The target was an anti-sigma-factor antagonist from Streptomycetaceae.

Target sequence: MTPIPPPFTVTVECGRSSACFHLAGDLDYNVGDTVVQQARRHLVDHPGLHDLRLDCAELTFCDSVGVSSLLMIHRHAGAHSVRLHLDNRPPFLQRLLDITGLQQLFTHPHIAQQAE

Starting binder sequence: SNAFFDFIYDPEFFKLAQKYLVELNEAIEAGKTRKEVEALADEIIASMPEEWREPFAQGVKFLLNLYAGHFARND

The two are predicted to dock like this:
Amino acid sequence: MTPIPPPFTVTVECGRSSACFHLAGDLDYNVGDTVVQQARRHLVDHPGLHDLRLDCAELTFCDSVGVSSLLMIHRHAGAHSVRLHLDNRPPFLQRLLDITGLQQLFTHPHIAQQAE
Amino acid sequence: SNAFFDFIYDPEFFKLAQKYLVELNEAIEAGKTRKEVEALADEIIASMPEEWREPFAQGVKFLLNLYAGHFARND
């Protein structure tokens, strides 16, 4: 009997005008809609938000449904004038975004590299 | 306006577009020239529903631009 895989999790940290969703596990059809609705609800509940960060460091898998979920979160964030950031992208995710041209949607305006 | 970004929110379009963009990327990494990749892309575009052709063609442009430096060094 194969073990049950660990569940996909989201842990939320709130700042004054920003929020960070720490994503862990496999982002796929099983969880994509739930993550989208959680992000949508957070945007509605926090109208003073300027930035929503998705920390992707612990993502282990992301298929086309997973990327579609990220796109839907981007759409909802845009509708609320919130900038969506994909932080700490694993190489597999960065490559997928590069190949599909989607990295443009997740702009990271670099405040000039902090010398201090 | 950019038709690709208008259509990426359609899950059926994006699933197909992603599949083909990954295949084209594999062809580039296997050593195909820009011209050979463009020919492959043209075949794929011709196989698509009419309404998806222009959006997908713009996705192909993004991929080719990603590799512009590579093609310049290797073609």
């Amino acid at each position: 009997m194969t073990p049950i895989p660990p569940p996909f999790t989201v842990t939320v940290e709130c700042g004054r005008s920003s929020a960070c969703f720490h994503l862990a596990g496999d982002l796929d059809y099983n969880v994509g809609d739930t993550v989208v609705q959680q992000a949508r609800r957070h945007l509605v509940d926090h109208p003073g938000l300027h930035d929503l960060r998705l920390d992707c460091a612990e993502l282990t898998f992301c298929d086309s449904v997973g990327v579609s979920s990220l796109l839907m979160i981007h759409r909802h964030a845009g509708a609320h004038s919130v900038r969506l950031h994909l932080d700490n992208r694993p190489p597999f995710l960065q490559r997928l975004l590069d190949i599909t041209g989607l990295q443009q949607l997740f702009t990271h305006p670099h405040i000039a590299q902090q010398a201090e | 306006s950019n038709a690709f970004f208008d259509f990426i929110y359609d899950p059926e379009f994006f699933k197909l577009a992603q599949k083909y963009l990954v295949e084209l990327n594999e062809a580039i990494e296997a050593g195909k020239t820009r011209k050979e990749v463009e020919a492959l892309a043209d075949e794929i575009i011709a196989s698509m529903p009419e309404e998806w052709r222009e959006p997908f063609a713009q996705g192909v442009k993004f991929l080719l631009n990603l590799y512009a430096g590579h093609f310049a060094r290797n073609d």

All structures and binding effects here were predicted rather than measured, and could be mistaken.

For Tyr9Arg, the model expected binding to fall relative to the starting design, the initial baseline. Tyr9, in a binder loop, had rested against target Leu71 and Arg75, whereas the mutant could not be placed reliably on the target. Arginine probably suited this spot poorly, removing an aromatic ring and bringing a positive charge near Arg75.

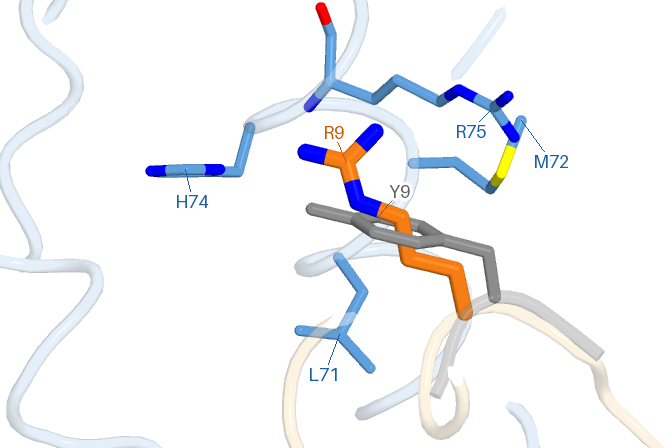
Tyr9Arg overlaid on the earlier pose near target Leu71, His74 and Arg75, with the old side chain gray, the new one orange and target residues blue. Only one of the repeated predictions is pictured each time, with dashes for its possible hydrogen bonds; the discussion ignores those that don't recur across predictions.

The Asn25Asp/Phe62Asn mutant was predicted to bind far more tightly than the baseline, and replaced it. On binder helix 2, Asp25 kept the asparagine's contact with target Ile99 and added a salt bridge to target Arg95. On helix 4, Phe62 had touched target Gly101 and Gln104, while Asn62 made no lasting contact. Binder Phe5 also picked up target Gly101 and Leu102. The charge pairing was a plausible contributor, but neither mutation was tested alone.

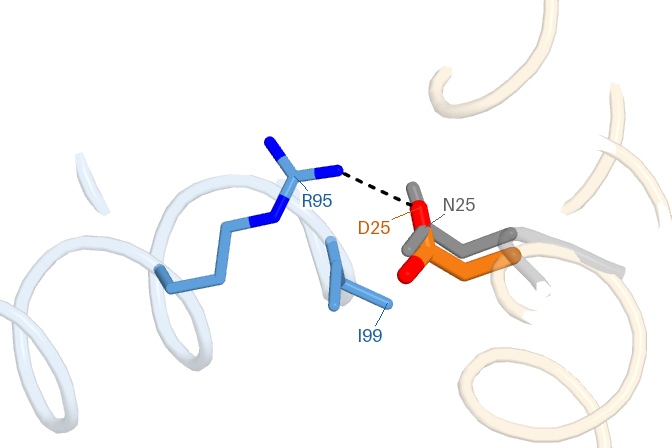
Asn25Asp with target Arg95 and Ile99.

The Tyr9Lys mutant was a far worse binder than the baseline in the prediction. By then, binder Tyr9 hydrogen-bonded to target His74 as well as lying against Leu71 and Arg75. With lysine, no dependable pose emerged. As with arginine, the likely trouble was trading a ring for a flexible, positive side chain beside the target's own positive charge.

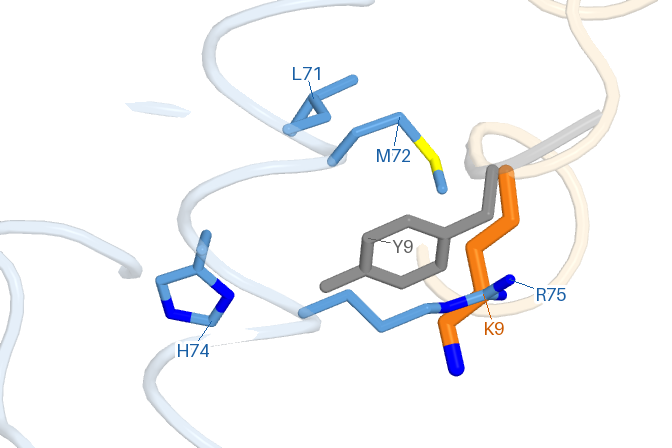
Tyr9Lys overlaid on the earlier pose near target Leu71, His74 and Arg75.

For Gln18Leu with Asp25Gln, binding was expected to hold about level, and the baseline stayed. On binder helix 2, Gln18 had reached target Ser64, Leu96 and Thr100, but Leu18 kept only Ser64. Gln25 still touched target Ile99 and met Arg95 with a hydrogen bond instead of a salt bridge. Binder Glu26 began pairing with Arg95 as Glu29 and Tyr67 let go, and binder Val22 and Leu66 settled against Ile99. These gains and losses may have cancelled out.

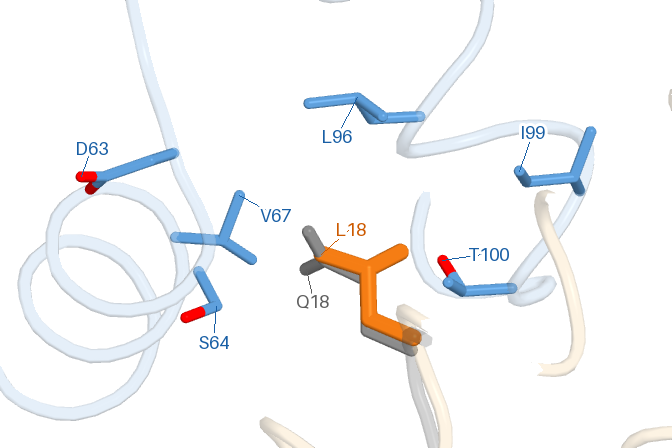
Gln18Leu with target Ser64, Leu96 and Thr100 among its neighbors.

The Phe4Glu mutant was predicted to bind much less tightly than the baseline. Phe4, on binder helix 1, had only grazed target Thr100 and Leu102, yet glutamate left the complex without a convincing pose. So light a contact did not explain the size of the loss, although a charge may have been unwelcome beside this largely nonpolar patch.

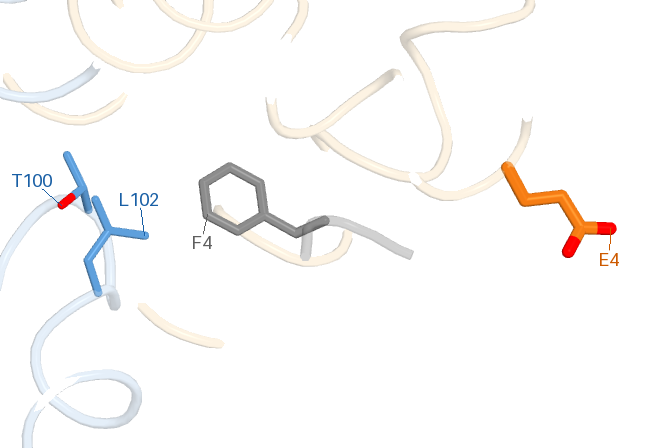
Phe4Glu overlaid on the earlier pose near target Thr100 and Leu102.

The Ile8Tyr/Val22Trp mutant was modelled as a much worse binder than the baseline. Ile8, on binder helix 1, had sat against target Leu71 and Leu102. Tyr8 gave up Leu71, kept Leu102, and reached target Thr100, hydrogen-bonding to its backbone. On helix 2, Trp22 pressed against target Leu96 and Ile99, which valine had only brushed. Meanwhile, binder Gln18 lost Thr100 and binder Tyr67 lost its hydrogen bond to target Arg95. Either large ring, or both, may have crowded the interface.

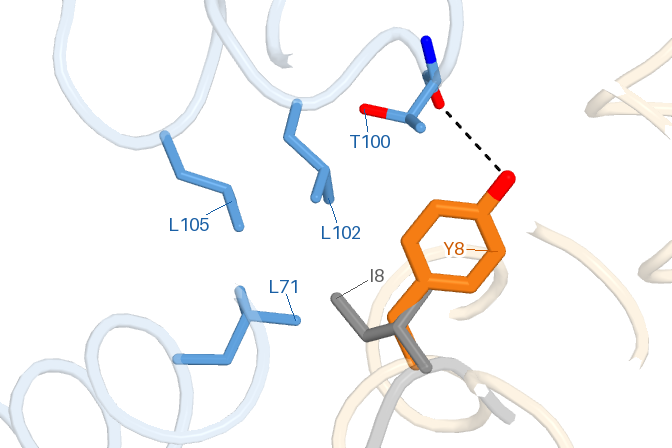
Ile8Tyr with target Leu71, Thr100, Leu102 and Leu105.

For Phe5Leu with Leu66Glu, the model expected binding to fall sharply. Binder Phe5, on helix 1, had covered target Gly101, Leu102, Gln104 and Leu105, and binder Leu66, on helix 4, had leaned on target Asp98. No trustworthy pose was found for the mutant. Repulsion between Glu66 and Asp98 was a reasonable suspect, but its effect could not be separated from that of the leucine.

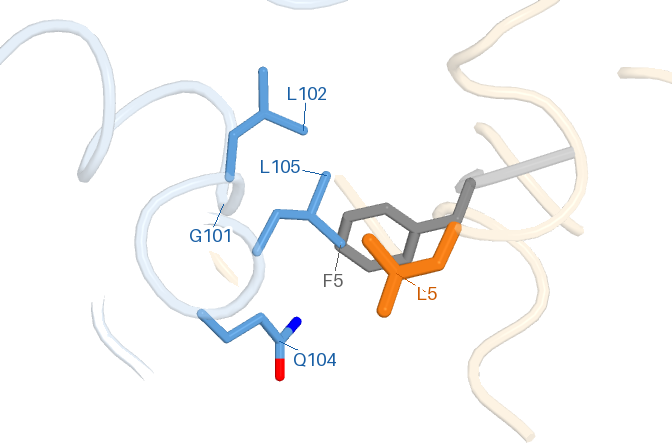
Phe5Leu with target Gly101, Leu102, Gln104 and Leu105.

The Gln18Met mutant was predicted to bind more tightly than the baseline, and was carried forward. Binder Met18 kept the glutamine's contacts with target Ser64 and Leu96, and touched Asp63 in place of Thr100. Methionine has similar reach without a polar amide, which probably suited the surface around Leu96. The shorter, branched leucine tried earlier had not reached that residue.

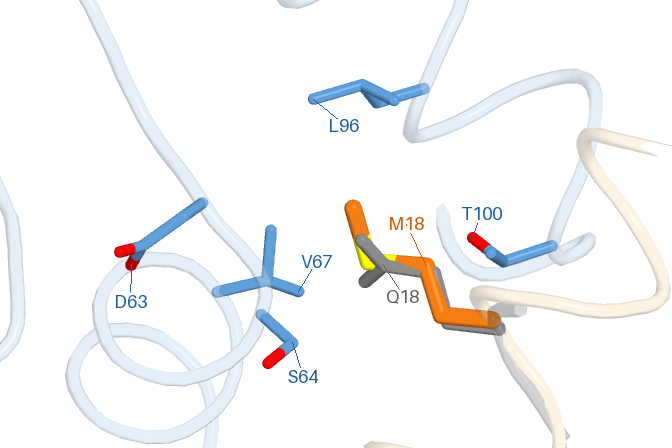
Gln18Met with target Asp63, Ser64, Leu96 and Thr100.

The Phe5Trp/Val22Tyr mutant came out as a far worse predicted binder than the baseline. Binder Trp5 retained target Leu102, Gln104 and Leu105 but lost Gly101. Binder Tyr22 turned valine's glancing contact with target Leu96 and Ile99 into a fuller one. The contacts alone did not account for the drop, though this was another mutant with a bulky ring at position 22, where room may have been limited.

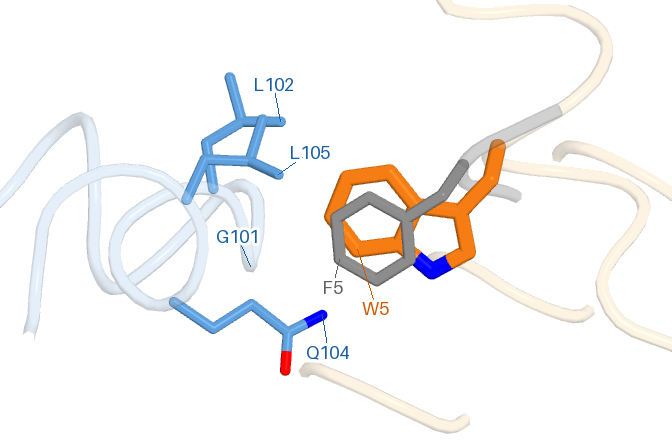
Phe5Trp with target Gly101, Leu102, Gln104 and Leu105.

For Phe5Trp with Glu26Asp, binding was expected to fall. Here binder Trp5 touched the same target residues as phenylalanine had. On binder helix 2, Glu26 had made no consistent contact, and Asp26 only skimmed target Arg95. Binder Met18 gained target Val67, and binder Val22 and Leu66 gained target Ile99. These added contacts left the loss unexplained. Tryptophan may have been too large at position 5, but it was never tested alone.

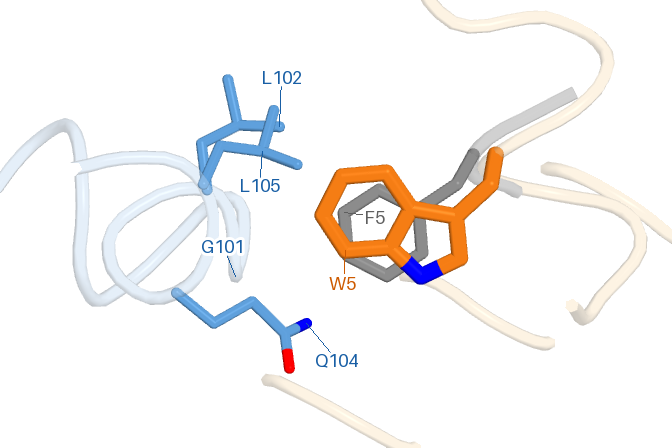
Phe5Trp, from the mutant with Glu26Asp, beside target Gly101, Leu102, Gln104 and Leu105.

The Phe4Tyr/Phe5Met mutant bound more tightly than the baseline in the model, and became the new baseline. Where binder Phe4 had been marginal, Tyr4 lay against target Thr100 and hydrogen-bonded to its backbone. Binder Met5 kept target Leu102 and Leu105 while releasing Gly101 and Gln104, and binder Leu21 drew away from Thr100. The new hydroxyl may have anchored helix 1 while flexible methionine adapted to the leucines, though the credit belonged to the pair.

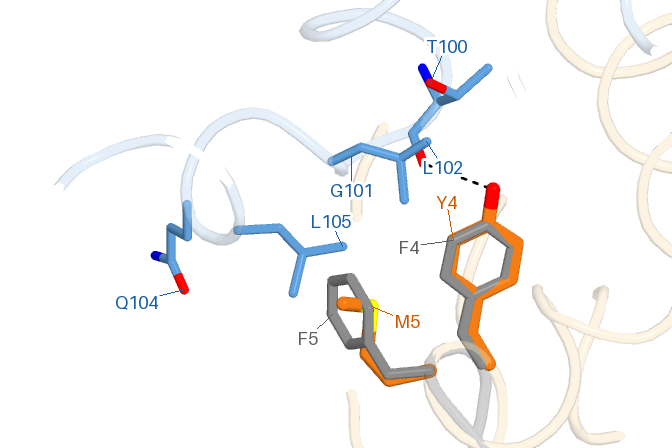
Phe4Tyr and Phe5Met with target Thr100, Gly101, Leu102, Gln104 and Leu105.

The Tyr4Ser/Leu66Asn mutant was computed to be a much worse binder than the baseline. Binder Ser4, despite its hydroxyl, kept neither the packing nor the hydrogen bond with target Thr100, presumably because it was too short. Binder Asn66 exchanged leucine's packing on target Asp98 for a hydrogen bond to that residue's backbone. Binder Met5 also lost target Leu102, and binder Glu29 lost its salt bridge to target Arg95. The new hydrogen bond apparently could not make up for these losses.

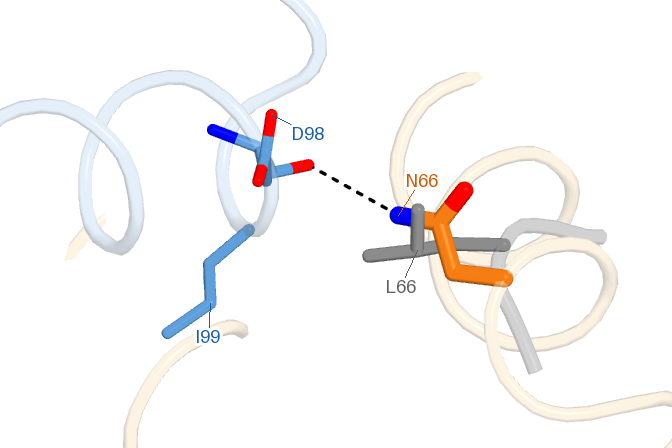
Leu66Asn with target Asp98 and Ile99.

For Ile8Ala, the model expected binding to hold roughly steady, and the baseline was kept. Binder Ile8 had contacted target Leu71 and Leu102, while alanine only just reached Leu71. That packing therefore seemed dispensable, at least with a small, nonpolar, helix-favoring replacement.

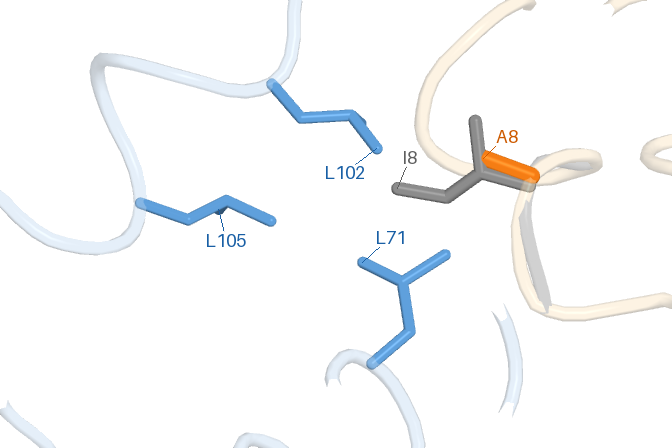
Ile8Ala with target Leu71, Leu102 and Leu105.

The Leu21Tyr/Val22Gly mutant was predicted to bind far less tightly than the baseline. On binder helix 2, Leu21 had grazed target Ile99 and Thr100, and Tyr21 packed against Ile99 alone. Gly22 kept a faint contact with Ile99 but lost valine's light touch on target Leu96. Binder Phe14 also lost target Leu71, and binder Met18 lost Thr100. Glycine may have loosened the helix, or tyrosine may have pushed it out of position.

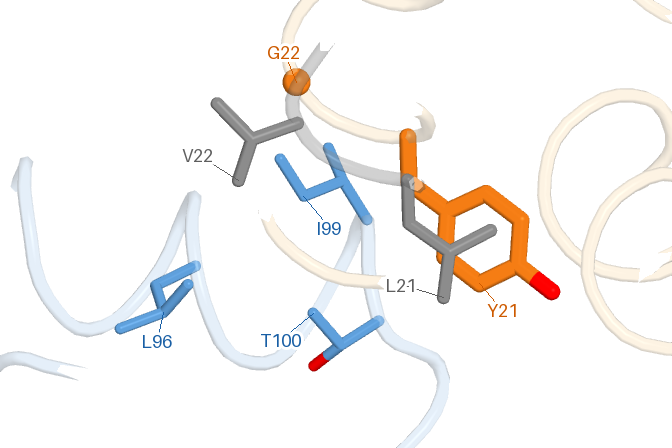
Leu21Tyr and Val22Gly with target Leu96, Ile99 and Thr100.

The Leu16Ala/Ser47Thr mutant was about as good a predicted binder as the baseline, and was not adopted. These positions, on binder helices 2 and 3, had no stable contact with the target before or after, which probably explained the tolerance. Binder Phe14 lost target Leu71 here too, suggesting that this contact was not essential by itself.

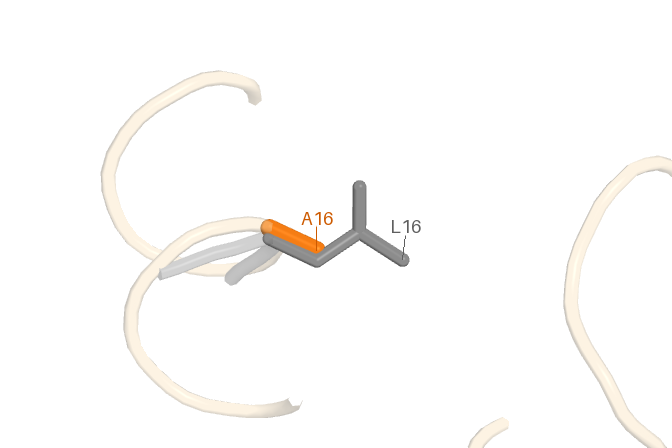
Leu16Ala, with no target residue near enough to be drawn.

For Ile8Asn with Asp25Glu, binding was expected to fall steeply. Binder Asn8 lost isoleucine's contacts with target Leu71 and Leu102. Binder Glu25 preserved the salt bridge to target Arg95 but no longer touched Ile99. The pose shifted: binder Tyr4 left target Thr100 for Gly101 and Leu102, binder Met5 lost Leu102, and binder Ala3 formed a backbone hydrogen bond with target Gln104. Since alanine had been tolerated at position 8, lost bulk was an unlikely cause. Asparagine's polarity or weaker helix preference, or glutamate's extra length, seemed more plausible.

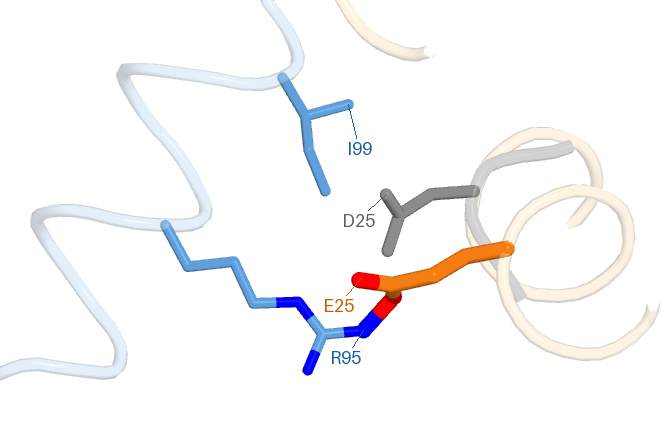
Asp25Glu with target Arg95 and Ile99.

The best design overall carried Phe4Tyr, Phe5Met, Gln18Met, Asn25Asp and Phe62Asn. It had a confidently modelled interface and was predicted to bind far better than the starting design.

Final binder sequence: SNAYMDFIYDPEFFKLAMKYLVELDEAIEAGKTRKEVEALADEIIASMPEEWREPFAQGVKNLLNLYAGHFARND

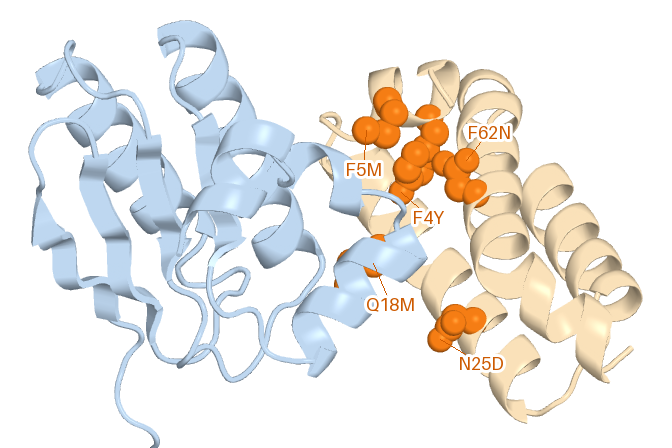
The whole final complex, with the target pale blue, the binder pale orange and side chains that differ from the start as orange spheres.

The predictions favored nonpolar cover for the target's Val67, Leu71, Leu96, Leu102 and Leu105, supplied by binder Met5, Ile8, Phe14 and Met18. Position 18 did best with a long, flexible, nonpolar side chain, while position 8 could shrink to alanine. Tyrosine suited binder position 4, where it reached the backbone of target Thr100, and position 9, against target Leu71 and Arg75. Target Arg95 was met by the acidic binder residues Asp25 and Glu29 and by a hydrogen bond from Tyr67, although a mutant with Gln25 held level. Binder Leu63 and Leu66 lay against target Ile99 and Asp98, respectively, and position 62 needed no target contact.

The predictions argued most directly against a positive charge at binder position 9 and glutamate at position 4. With less certainty, because these came in paired mutations, they also disfavored serine at 4, tryptophan or leucine at 5, tyrosine or asparagine at 8, tyrosine at 21, large rings or glycine at 22, glutamate at 25, and glutamate or asparagine at 66.